# Mutating a minibinder against a Bacteroidales DUF4286 protein

The surface this binder covered, on a DUF4286 family protein from Bacteroidales, was mostly a face of β-strands, rich in aromatic and methionine side chains and bordered by charged loops. The 78-residue minibinder laid its first helix across that face and paired its first strand with one of the target's.

Target sequence: MVVNTTFHVEQSIEQEFIDWIRSDYISEAVTKAHLHTPLFMRILTPMEGGTGYAVQLQAQSKAHVEEWLEAIQPRLLSAMAQKWGKKVMFFTTVMEKVK

Starting binder: SSARNLRILLRLVLQTGKLARPTLKSDEFVFKPVGAPFFDVEELRYRREGDKLVARVRIRDKETGEVRDIEESIDLNQ

Here is the predicted structure of the unmutated complex.
């Protein structure tokens, strides 16, 4: 299973956002939610008012996805909103790998 | 504003579908929307139309309860 979160980030907080994704968000995803194979990408297509980013995380089980979505990611996204407010937006999806 | 937030969300929806499209071999795939700020995404479907990816979404404004059915597209070659 893959969890994707796509972000829209205003230029004024872009570097702080990148640093936080690397130091806090991905770290907790791997160490606390037991997700693996993180992929952090900049979206090259221009977006109004900022830059797009995506973080993809893989899970070996539905239970790991549920732990991430129900407990850990909400806390991280709340902290993100407390820091930067409306300057960062996101959209989270879950995808299933097709054999 | 609410309009700005909606425009940004729709772009994130389209970019999400485009990002996953190269790794999937199907012309149709199903994503489960989980969350976004300011809006609930209640339905999400993607389809390919030629060189475009089309997203159909049902979006509920969390504050007003207003529901919109929206269709947007993005070029798969750019």
């Amino acid at each position: 299973m893959v969890v994707n979160t796509t972000f829209h980030v205003e230029q004024s907080i872009e570097q702080e956002f990148i640093d936080w994704i690397r130091s806090d968000y991905i770290s907790e995803a791997v160490t606390k939610a037991h997700l693996h194979t993180p992929l952090f990408m900049r979206i090259l297509t221009p977006m109004e008012g900022g830059t797009g980013y995506a973080v993809q995380l893989q899970a070996q089980s539905k239970a790991h996805v549920e732990e991430w979505l129900e407990a850990i990611q909400p806390r991280l996204l709340s902290a993100m909103a407390q820091k930067w407010g409306k300057k960062v937006m996101f959209f989270t999806t879950v995808m299933e790998k097709v054999k | 504003s609410s309009a700005r937030n909606l425009r940004i969300l729709l772009r994130l929806v389209l970019q999400t579908g485009k990002l996953a499209r190269p790794t999937l071999k199907s012309d149709e795939f199903v994503f489960k929307p989980v969350g976004a700020p300011f809006f609930d995404v209640e339905e999400l479907r993607y389809r390919r139309e030629g060189d475009k990816l089309v997203a159909r979404v049902r979006i509920r404004d969390k504050e007003t309860g207003e529901v919109r059915d929206i269709e947007e597209s993005i070029d798969l070659n750019q």

All structures were computed, and every verdict on binding came from a prediction, not an experiment. Each trial mutated the running best and was compared with it. Headings name binder residues.

## Trial 1: methionine in place of Arg4, tyrosine in place of Thr16

Both positions lay in the first helix. Arg4 formed a salt bridge with the target's Glu10, while Thr16 hydrogen-bonded to the target's Thr6 and packed against its Phe91 and Thr93.

The pair was predicted to destabilize the complex severely. No reliable pose emerged, so the new contacts were unknown. A bulky tyrosine may not have fitted the threonine's space, but neither mutation was tested alone.

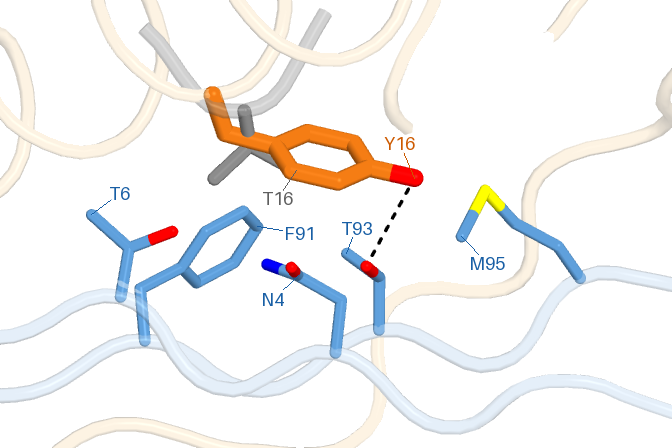
Tyrosine in place of Thr16 near the target's Thr6, Phe91 and Thr93, with the old side chain gray, the new one orange and target residues blue. Only one of the repeated predictions is pictured each time, with dashes for its possible hydrogen bonds; the text goes by what most predictions agree on, which may be fewer bonds.

## Trial 2: glutamine in place of Arg11, alanine in place of Val34

Helical Arg11 made a salt bridge with the target's Glu48. Val34, in the first strand, rested on the target's Leu69, Thr92, Thr93 and Val94.

This design outperformed the start in silico and became the running best. Gln11 only grazed the target's Met47. Ala34 kept the contacts with Leu69 and Thr92, including a backbone hydrogen bond to the latter, and binder Lys32 gained a salt bridge with the target's Glu96. A smaller side chain may have eased strand pairing, though either mutation could have been responsible.

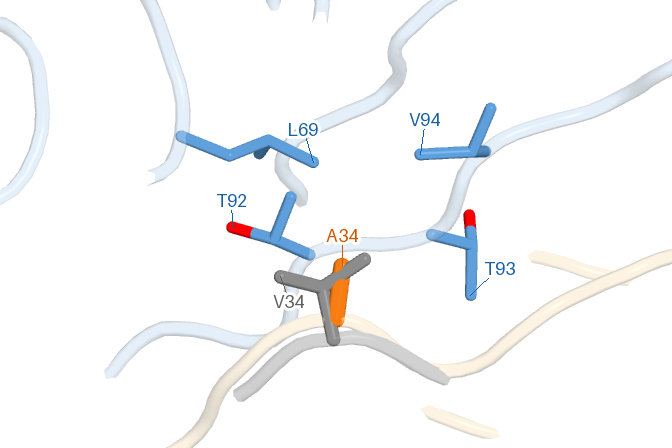
Alanine in place of Val34, with the target's Leu69, Thr92, Thr93 and Val94.

## Trial 3: serine in place of Pro37

Pro37, in the loop after the first strand, lay against the target's Met89 and Phe90.

The calculation favored serine, which was carried forward. Ser37 kept that packing and added backbone and side-chain hydrogen bonds to the backbone of Phe90. Binder Ala36 settled against the target's Phe91, while the Lys32 salt bridge disappeared. Proline has neither a backbone NH nor a hydroxyl, so serine probably helped by extending the hydrogen bonding along the target's strand.

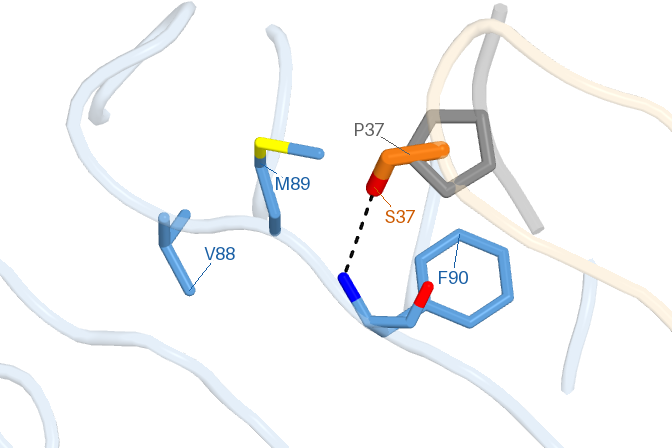
Serine in place of Pro37, beside the target's Val88, Met89 and Phe90.

## Trial 4: valine in place of Glu43

Glu43, in the second strand, had no lasting contact with the target.

The mutant underperformed in silico and was dropped. Val43 merely brushed the target's Phe91. Meanwhile binder Leu9 lost Phe91, Leu19 lost the target's Ile43, and Gln11 lost a hydrogen bond it had by then formed to the backbone of the target's Glu48. These helix losses suggested an indirect shift in how the binder sat.

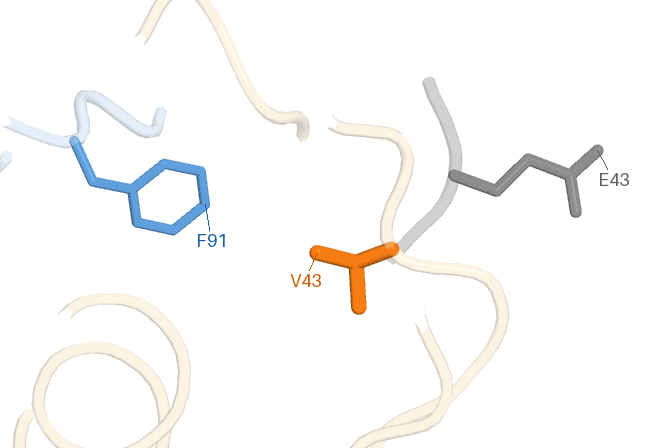
Valine in place of Glu43, with the target's Phe91.

## Trial 5: glutamine in place of Lys18, glutamate in place of Ala36

Helical Lys18 lightly touched the target's Thr45, and Ala36 packed from its loop onto the target's Phe91.

The calculation strongly disfavored the pair, and it was discarded. Gln18 made no persistent contact, whereas Glu36 still met Phe91. A larger, charged group beside that ring was the likelier problem, although the contacts alone did not explain the drop.

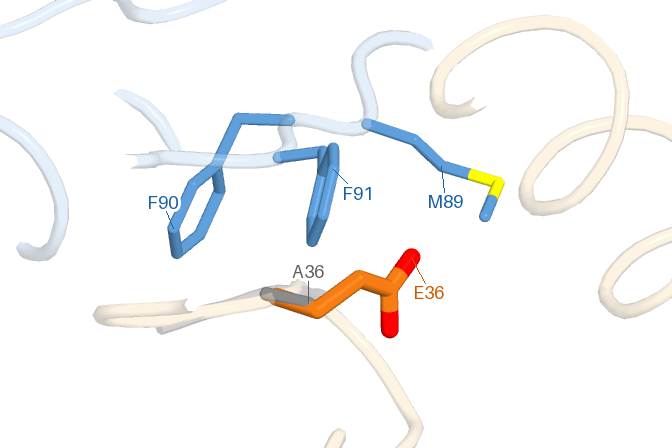
Glutamate in place of Ala36, near the target's Met89, Phe90 and Phe91.

## Trial 6: methionine in place of Arg7, lysine in place of Phe38

Arg7 reached from the helix to form a salt bridge with the target's Glu48. The loop residue Phe38 leaned on the target's Lys86 and Met89.

Predicted binding was essentially unchanged, so the running best stood. Met7 packed against Glu48, and Lys38 only skimmed Met89. Neither the salt bridge nor the aromatic packing appeared essential.

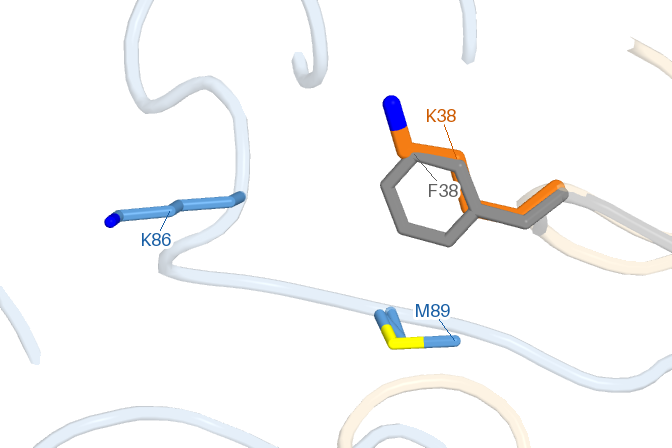
Lysine in place of Phe38, with the target's Lys86 and Met89.

## Trial 7: isoleucine in place of Thr23, proline in place of Phe31

Thr23, late in the first helix, had no stable target contact. Phe31, just before the first strand, packed on the target's Met95.

Together the mutations were predicted to stabilize the complex, giving a new running best. Ile23 packed against the target's Val2, Met95 and Lys97, and Pro31 against its Thr93 and Met95. Binder Ala20 and Leu24 also closed onto Met95. In exchange, binder Leu19, Glu28 and Phe29 lost contacts with the target's Ile43, Val98 and Lys97, respectively. The nonpolar cluster around Met95 plausibly outweighed those losses, with the credit undivided between the mutations.

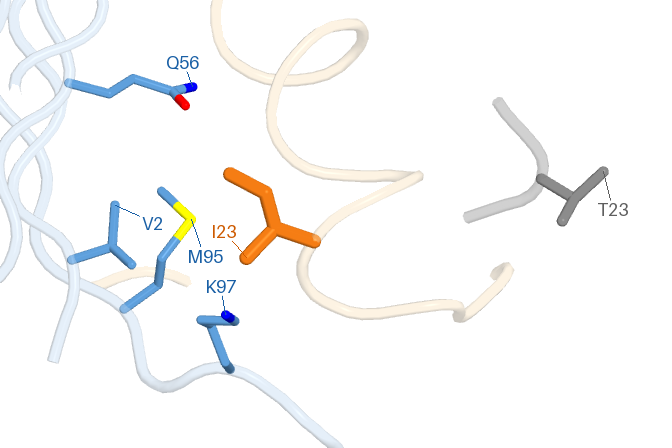
Isoleucine in place of Thr23, with the old binder laid onto the new pose, near the target's Val2, Gln56, Met95 and Lys97.

## Trial 8: glutamate in place of Lys32

Lys32, in the first strand, shared a backbone hydrogen bond with the target's Val94.

Reversing the charge made little difference in silico and was not retained. Glu32 kept the same bond, suggesting that this position contributed mainly through its backbone.

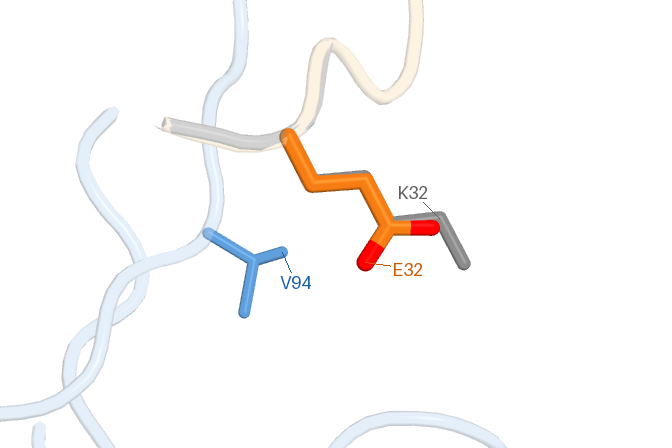
Glutamate in place of Lys32, beside the target's Val94.

## Trial 9: alanine in place of Leu12, valine in place of Ala36

Leu12 sat mid-helix among the target's Thr6, Phe7, His8, Met47, Met89, Phe90 and Phe91. Ala36 also touched Phe91.

This variant underperformed badly in silico and was set aside. Ala12 scarcely reached Thr6 and Phe91, while Val36 stayed on Phe91. Binder Ala20 and Leu24 left the target's Met95, and Ile23 left its Lys97. Lost packing at 12, crowding at 36, or both could have unsettled the pose.

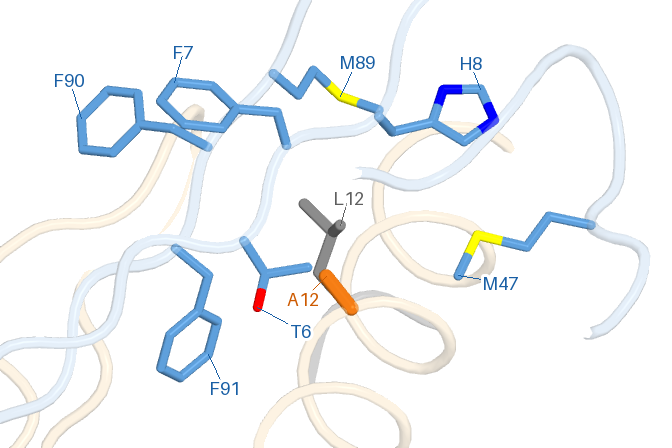
Alanine in place of Leu12, among the target's Thr6, His8, Met47, Met89 and Phe91.

## Trial 10: serine in place of Val13

Val13 packed from the helix onto the target's Phe91.

The calculation showed no real preference, and valine stayed. Ser13 made only a glancing contact with the ring, whose other binder neighbors may have covered it well enough.

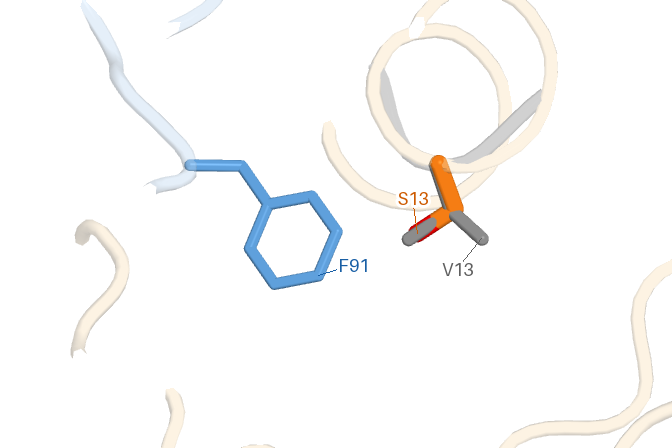
Serine in place of Val13, with the target's Phe91.

## Trial 11: glycine in place of Lys25 and of Phe38

Both were loop residues. Lys25 brushed the target's Val98 and Lys99, and Phe38 lay on its Lys86 and Met89.

The variant performed about as well as the running best in silico and was not adopted. Neither glycine held a target contact, and binder Leu9 slipped off the target's Phe91. As in trial 6, the Phe38 ring seemed dispensable.

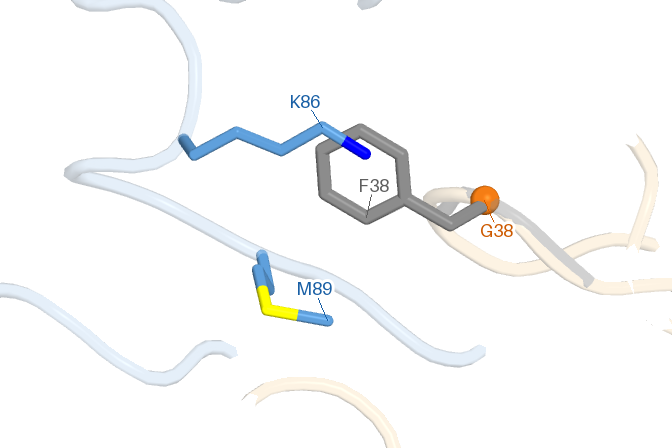
Glycine in place of Phe38, near the target's Lys86 and Met89.

## Trial 12: arginine in place of Ala34

Ala34 touched the target's Leu69 and paired with the backbone of its Thr92.

Predicted stability stayed level, and alanine remained. Arg34 kept the backbone bond, packed on the target's Leu69 and Val94, and formed salt bridges with its Glu66 and Glu70. The cost of desolvating and ordering those charges may have offset their attraction. Small size was evidently not required here.

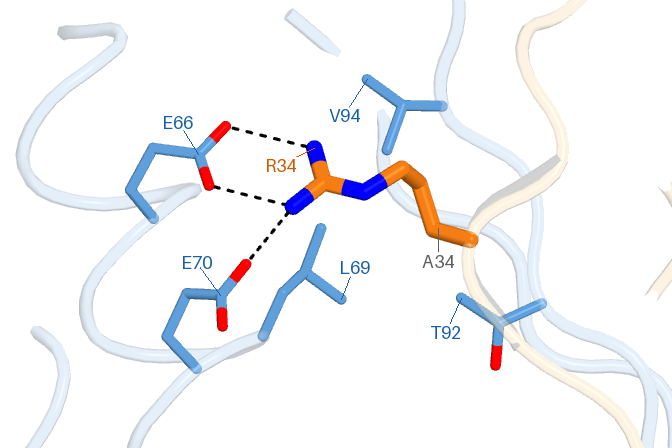
Arginine in place of Ala34, with the target's Glu66, Leu69, Glu70, Thr92 and Val94.

## Trial 13: glutamate in place of Gln11, arginine in place of Pro22

In the helix, Gln11 packed on the target's Met47 and Glu48 and hydrogen-bonded to the latter's backbone. Pro22 had no regular target partner.

The pair was neither favored nor disfavored by the calculation, and was left behind. Glu11 retained Met47 and the hydrogen bond despite the like charge of Glu48. Arg22 found no partner, and binder Pro31 lost the target's Thr93. Exposure to solvent may have softened the repulsion.

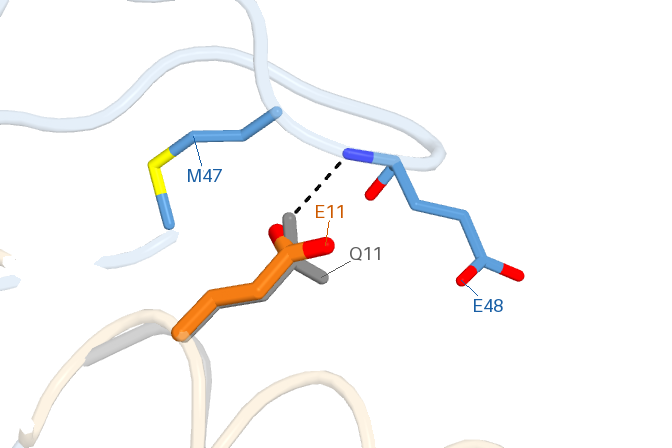
Glutamate in place of Gln11, beside the target's Met47 and Glu48.

## Trial 14: histidine in place of Gln11, serine in place of Gln15

Gln11 contacted the target's Met47 and Glu48. One helical turn along, Gln15 rested on the target's Ile43.

In silico the result was roughly a tie, so both glutamines stayed. His11 kept Met47 but not the hydrogen bond, Ser15 still reached Ile43, and binder Pro31 again lost the target's Thr93. This side of the helix seemed to accept varied polar residues.

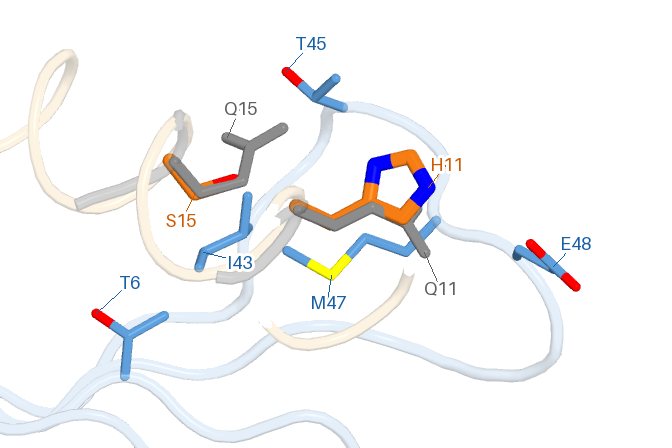
Histidine in place of Gln11 and serine in place of Gln15, near the target's Ile43, Thr45, Met47 and Glu48.

## Trial 15: valine in place of Leu12, arginine in place of Ala36

Leu12 filled the space between the target's Thr6, His8, Met47 and Met89 to Phe91, and Ala36 abutted Phe91.

A large destabilization was predicted, and the pair was rejected. Val12 reached only Thr6 and Phe91, while Arg36 remained on Phe91. Binder Asn5, Leu9 and Pro31 lost the target's Met89, Phe91 and Met95, respectively. Enlarging position 36 had again accompanied a steep decline, though shortening position 12 confounded the comparison.

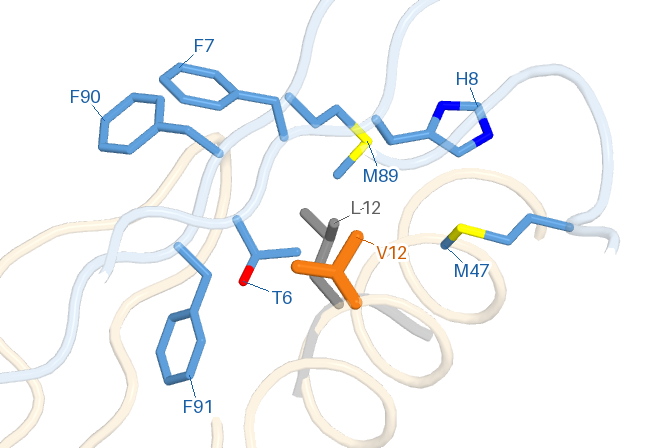
Valine in place of Leu12, among the target's Thr6, His8, Met47, Met89 and Phe91.

## Trial 16: phenylalanine in place of Leu12, alanine in place of Leu44

Leu12, from the helix, and Leu44, from the second strand, both packed against the target's Phe91.

The design was heavily disfavored by the calculation and went no further. Phe12 kept all the leucine's partners, but Ala44 lost touch with the target. Binder Thr16 lost the target's Thr6 and Phe91, and Gln11 lost its hydrogen bond, although Gln15 gained one to the target's Thr45. The larger ring may have displaced the helix, or Ala44 may have weakened the binder's core.

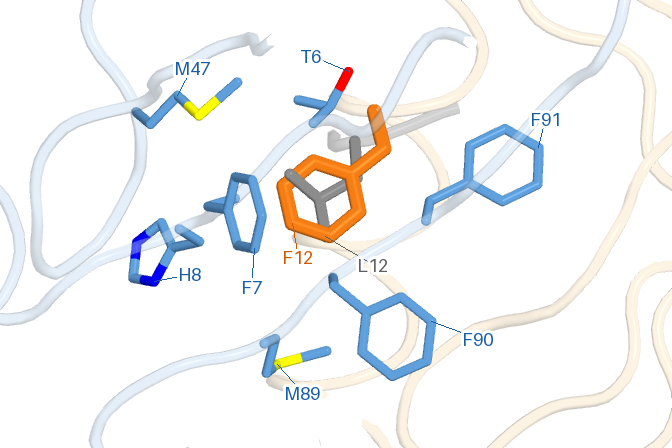
Phenylalanine in place of Leu12, among the target's Thr6, His8, Met47, Met89 and Phe91.

## Trial 17: lysine in place of Arg4, serine in place of Leu12

Arg4 paired with the target's Glu10, and Leu12 made its broad contact spanning the target's Thr6, His8, Met47 and Phe91.

The prediction hardly moved, and the running best was kept. Lys4 only grazed the target's Glu10 and Glu48, Ser12 only grazed the leucine's former partners just named, and binder Pro33 lost Phe91. The contacts did not explain this tolerance. It argued against lost leucine packing as the sole cause in trials 9 and 15, and pointed toward position 36.

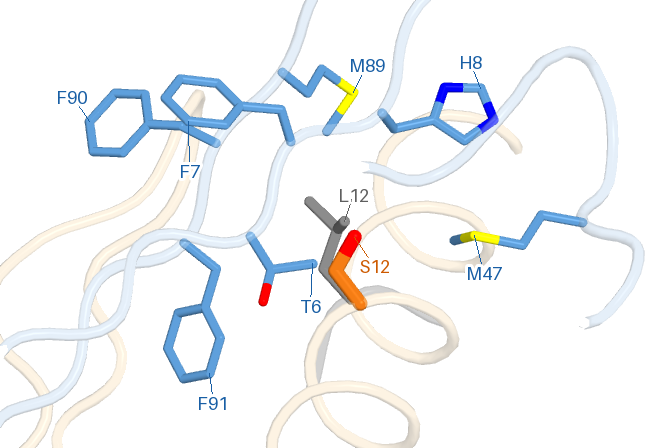
Serine in place of Leu12, among the target's Thr6, His8, Met47, Met89 and Phe91.

## Trial 18: valine in place of Arg4, proline in place of Leu44

Arg4 held its salt bridge to the target's Glu10, and Leu44 lay on the target's Phe91.

The variant matched the running best in silico without replacing it. Val4 had no consistent contact, Pro44 just skimmed Phe91, and binder Leu9 lost that ring. Both original contacts looked expendable, which shifted suspicion toward Tyr16 in trial 1 and Phe12 in trial 16.

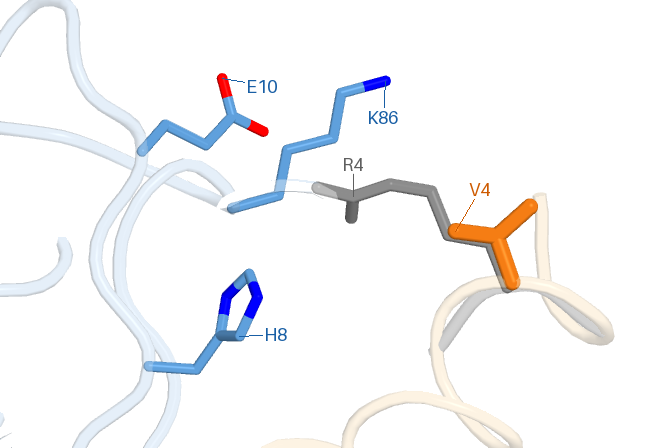
Valine in place of Arg4, with the target's His8, Glu10 and Lys86.

## What this target wants from a binder

The best design came from trial 7 and carried Gln11, Ile23, Pro31, Ala34 and Ser37. It far outperformed the start in silico, with a confidently predicted interface.

Final binder: SSARNLRILLQLVLQTGKLARPILKSDEFVPKPAGASFFDVEELRYRREGDKLVARVRIRDKETGEVRDIEESIDLNQ

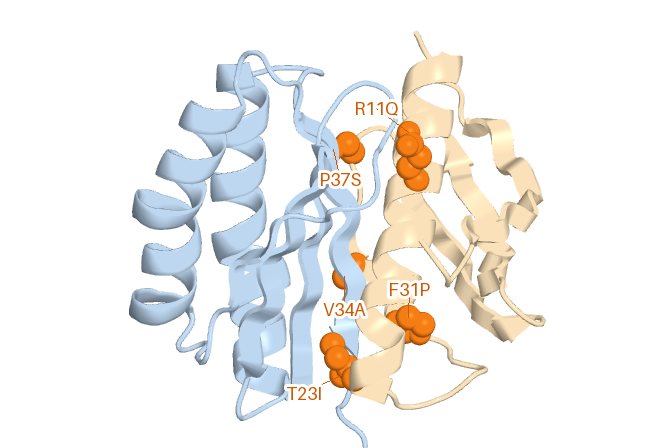
The final complex, with the target pale blue, the binder pale orange and the side chains that differ from the start as orange spheres.

The predictions favored backbone pairing from binder positions 32, 34 and 35 to the target's Val94 and Thr92, extended to its Phe90 by serine at 37, the only gain traced to a single mutation. They also favored nonpolar cover for the target's Met95, supplied by Ile23 and Pro31 together with Ala20 and Leu24.

Around the target's Thr6 and Phe91, the predictions favored keeping alanine at binder position 36, threonine at 16 and leucine at 12. Every larger residue tried at these positions accompanied a large predicted loss, though always alongside another mutation. Leu12 packed broadly, yet serine was tolerated there in one pairing. Valine at binder position 43 was also disfavored.

Binder positions 4, 7, 11, 13, 15, 32, 34 and 38 accepted different side chains, and extra salt bridges from 34 brought no predicted gain. Overall, the calculation favored backbone hydrogen bonds and uncrowded nonpolar packing over added charge pairs.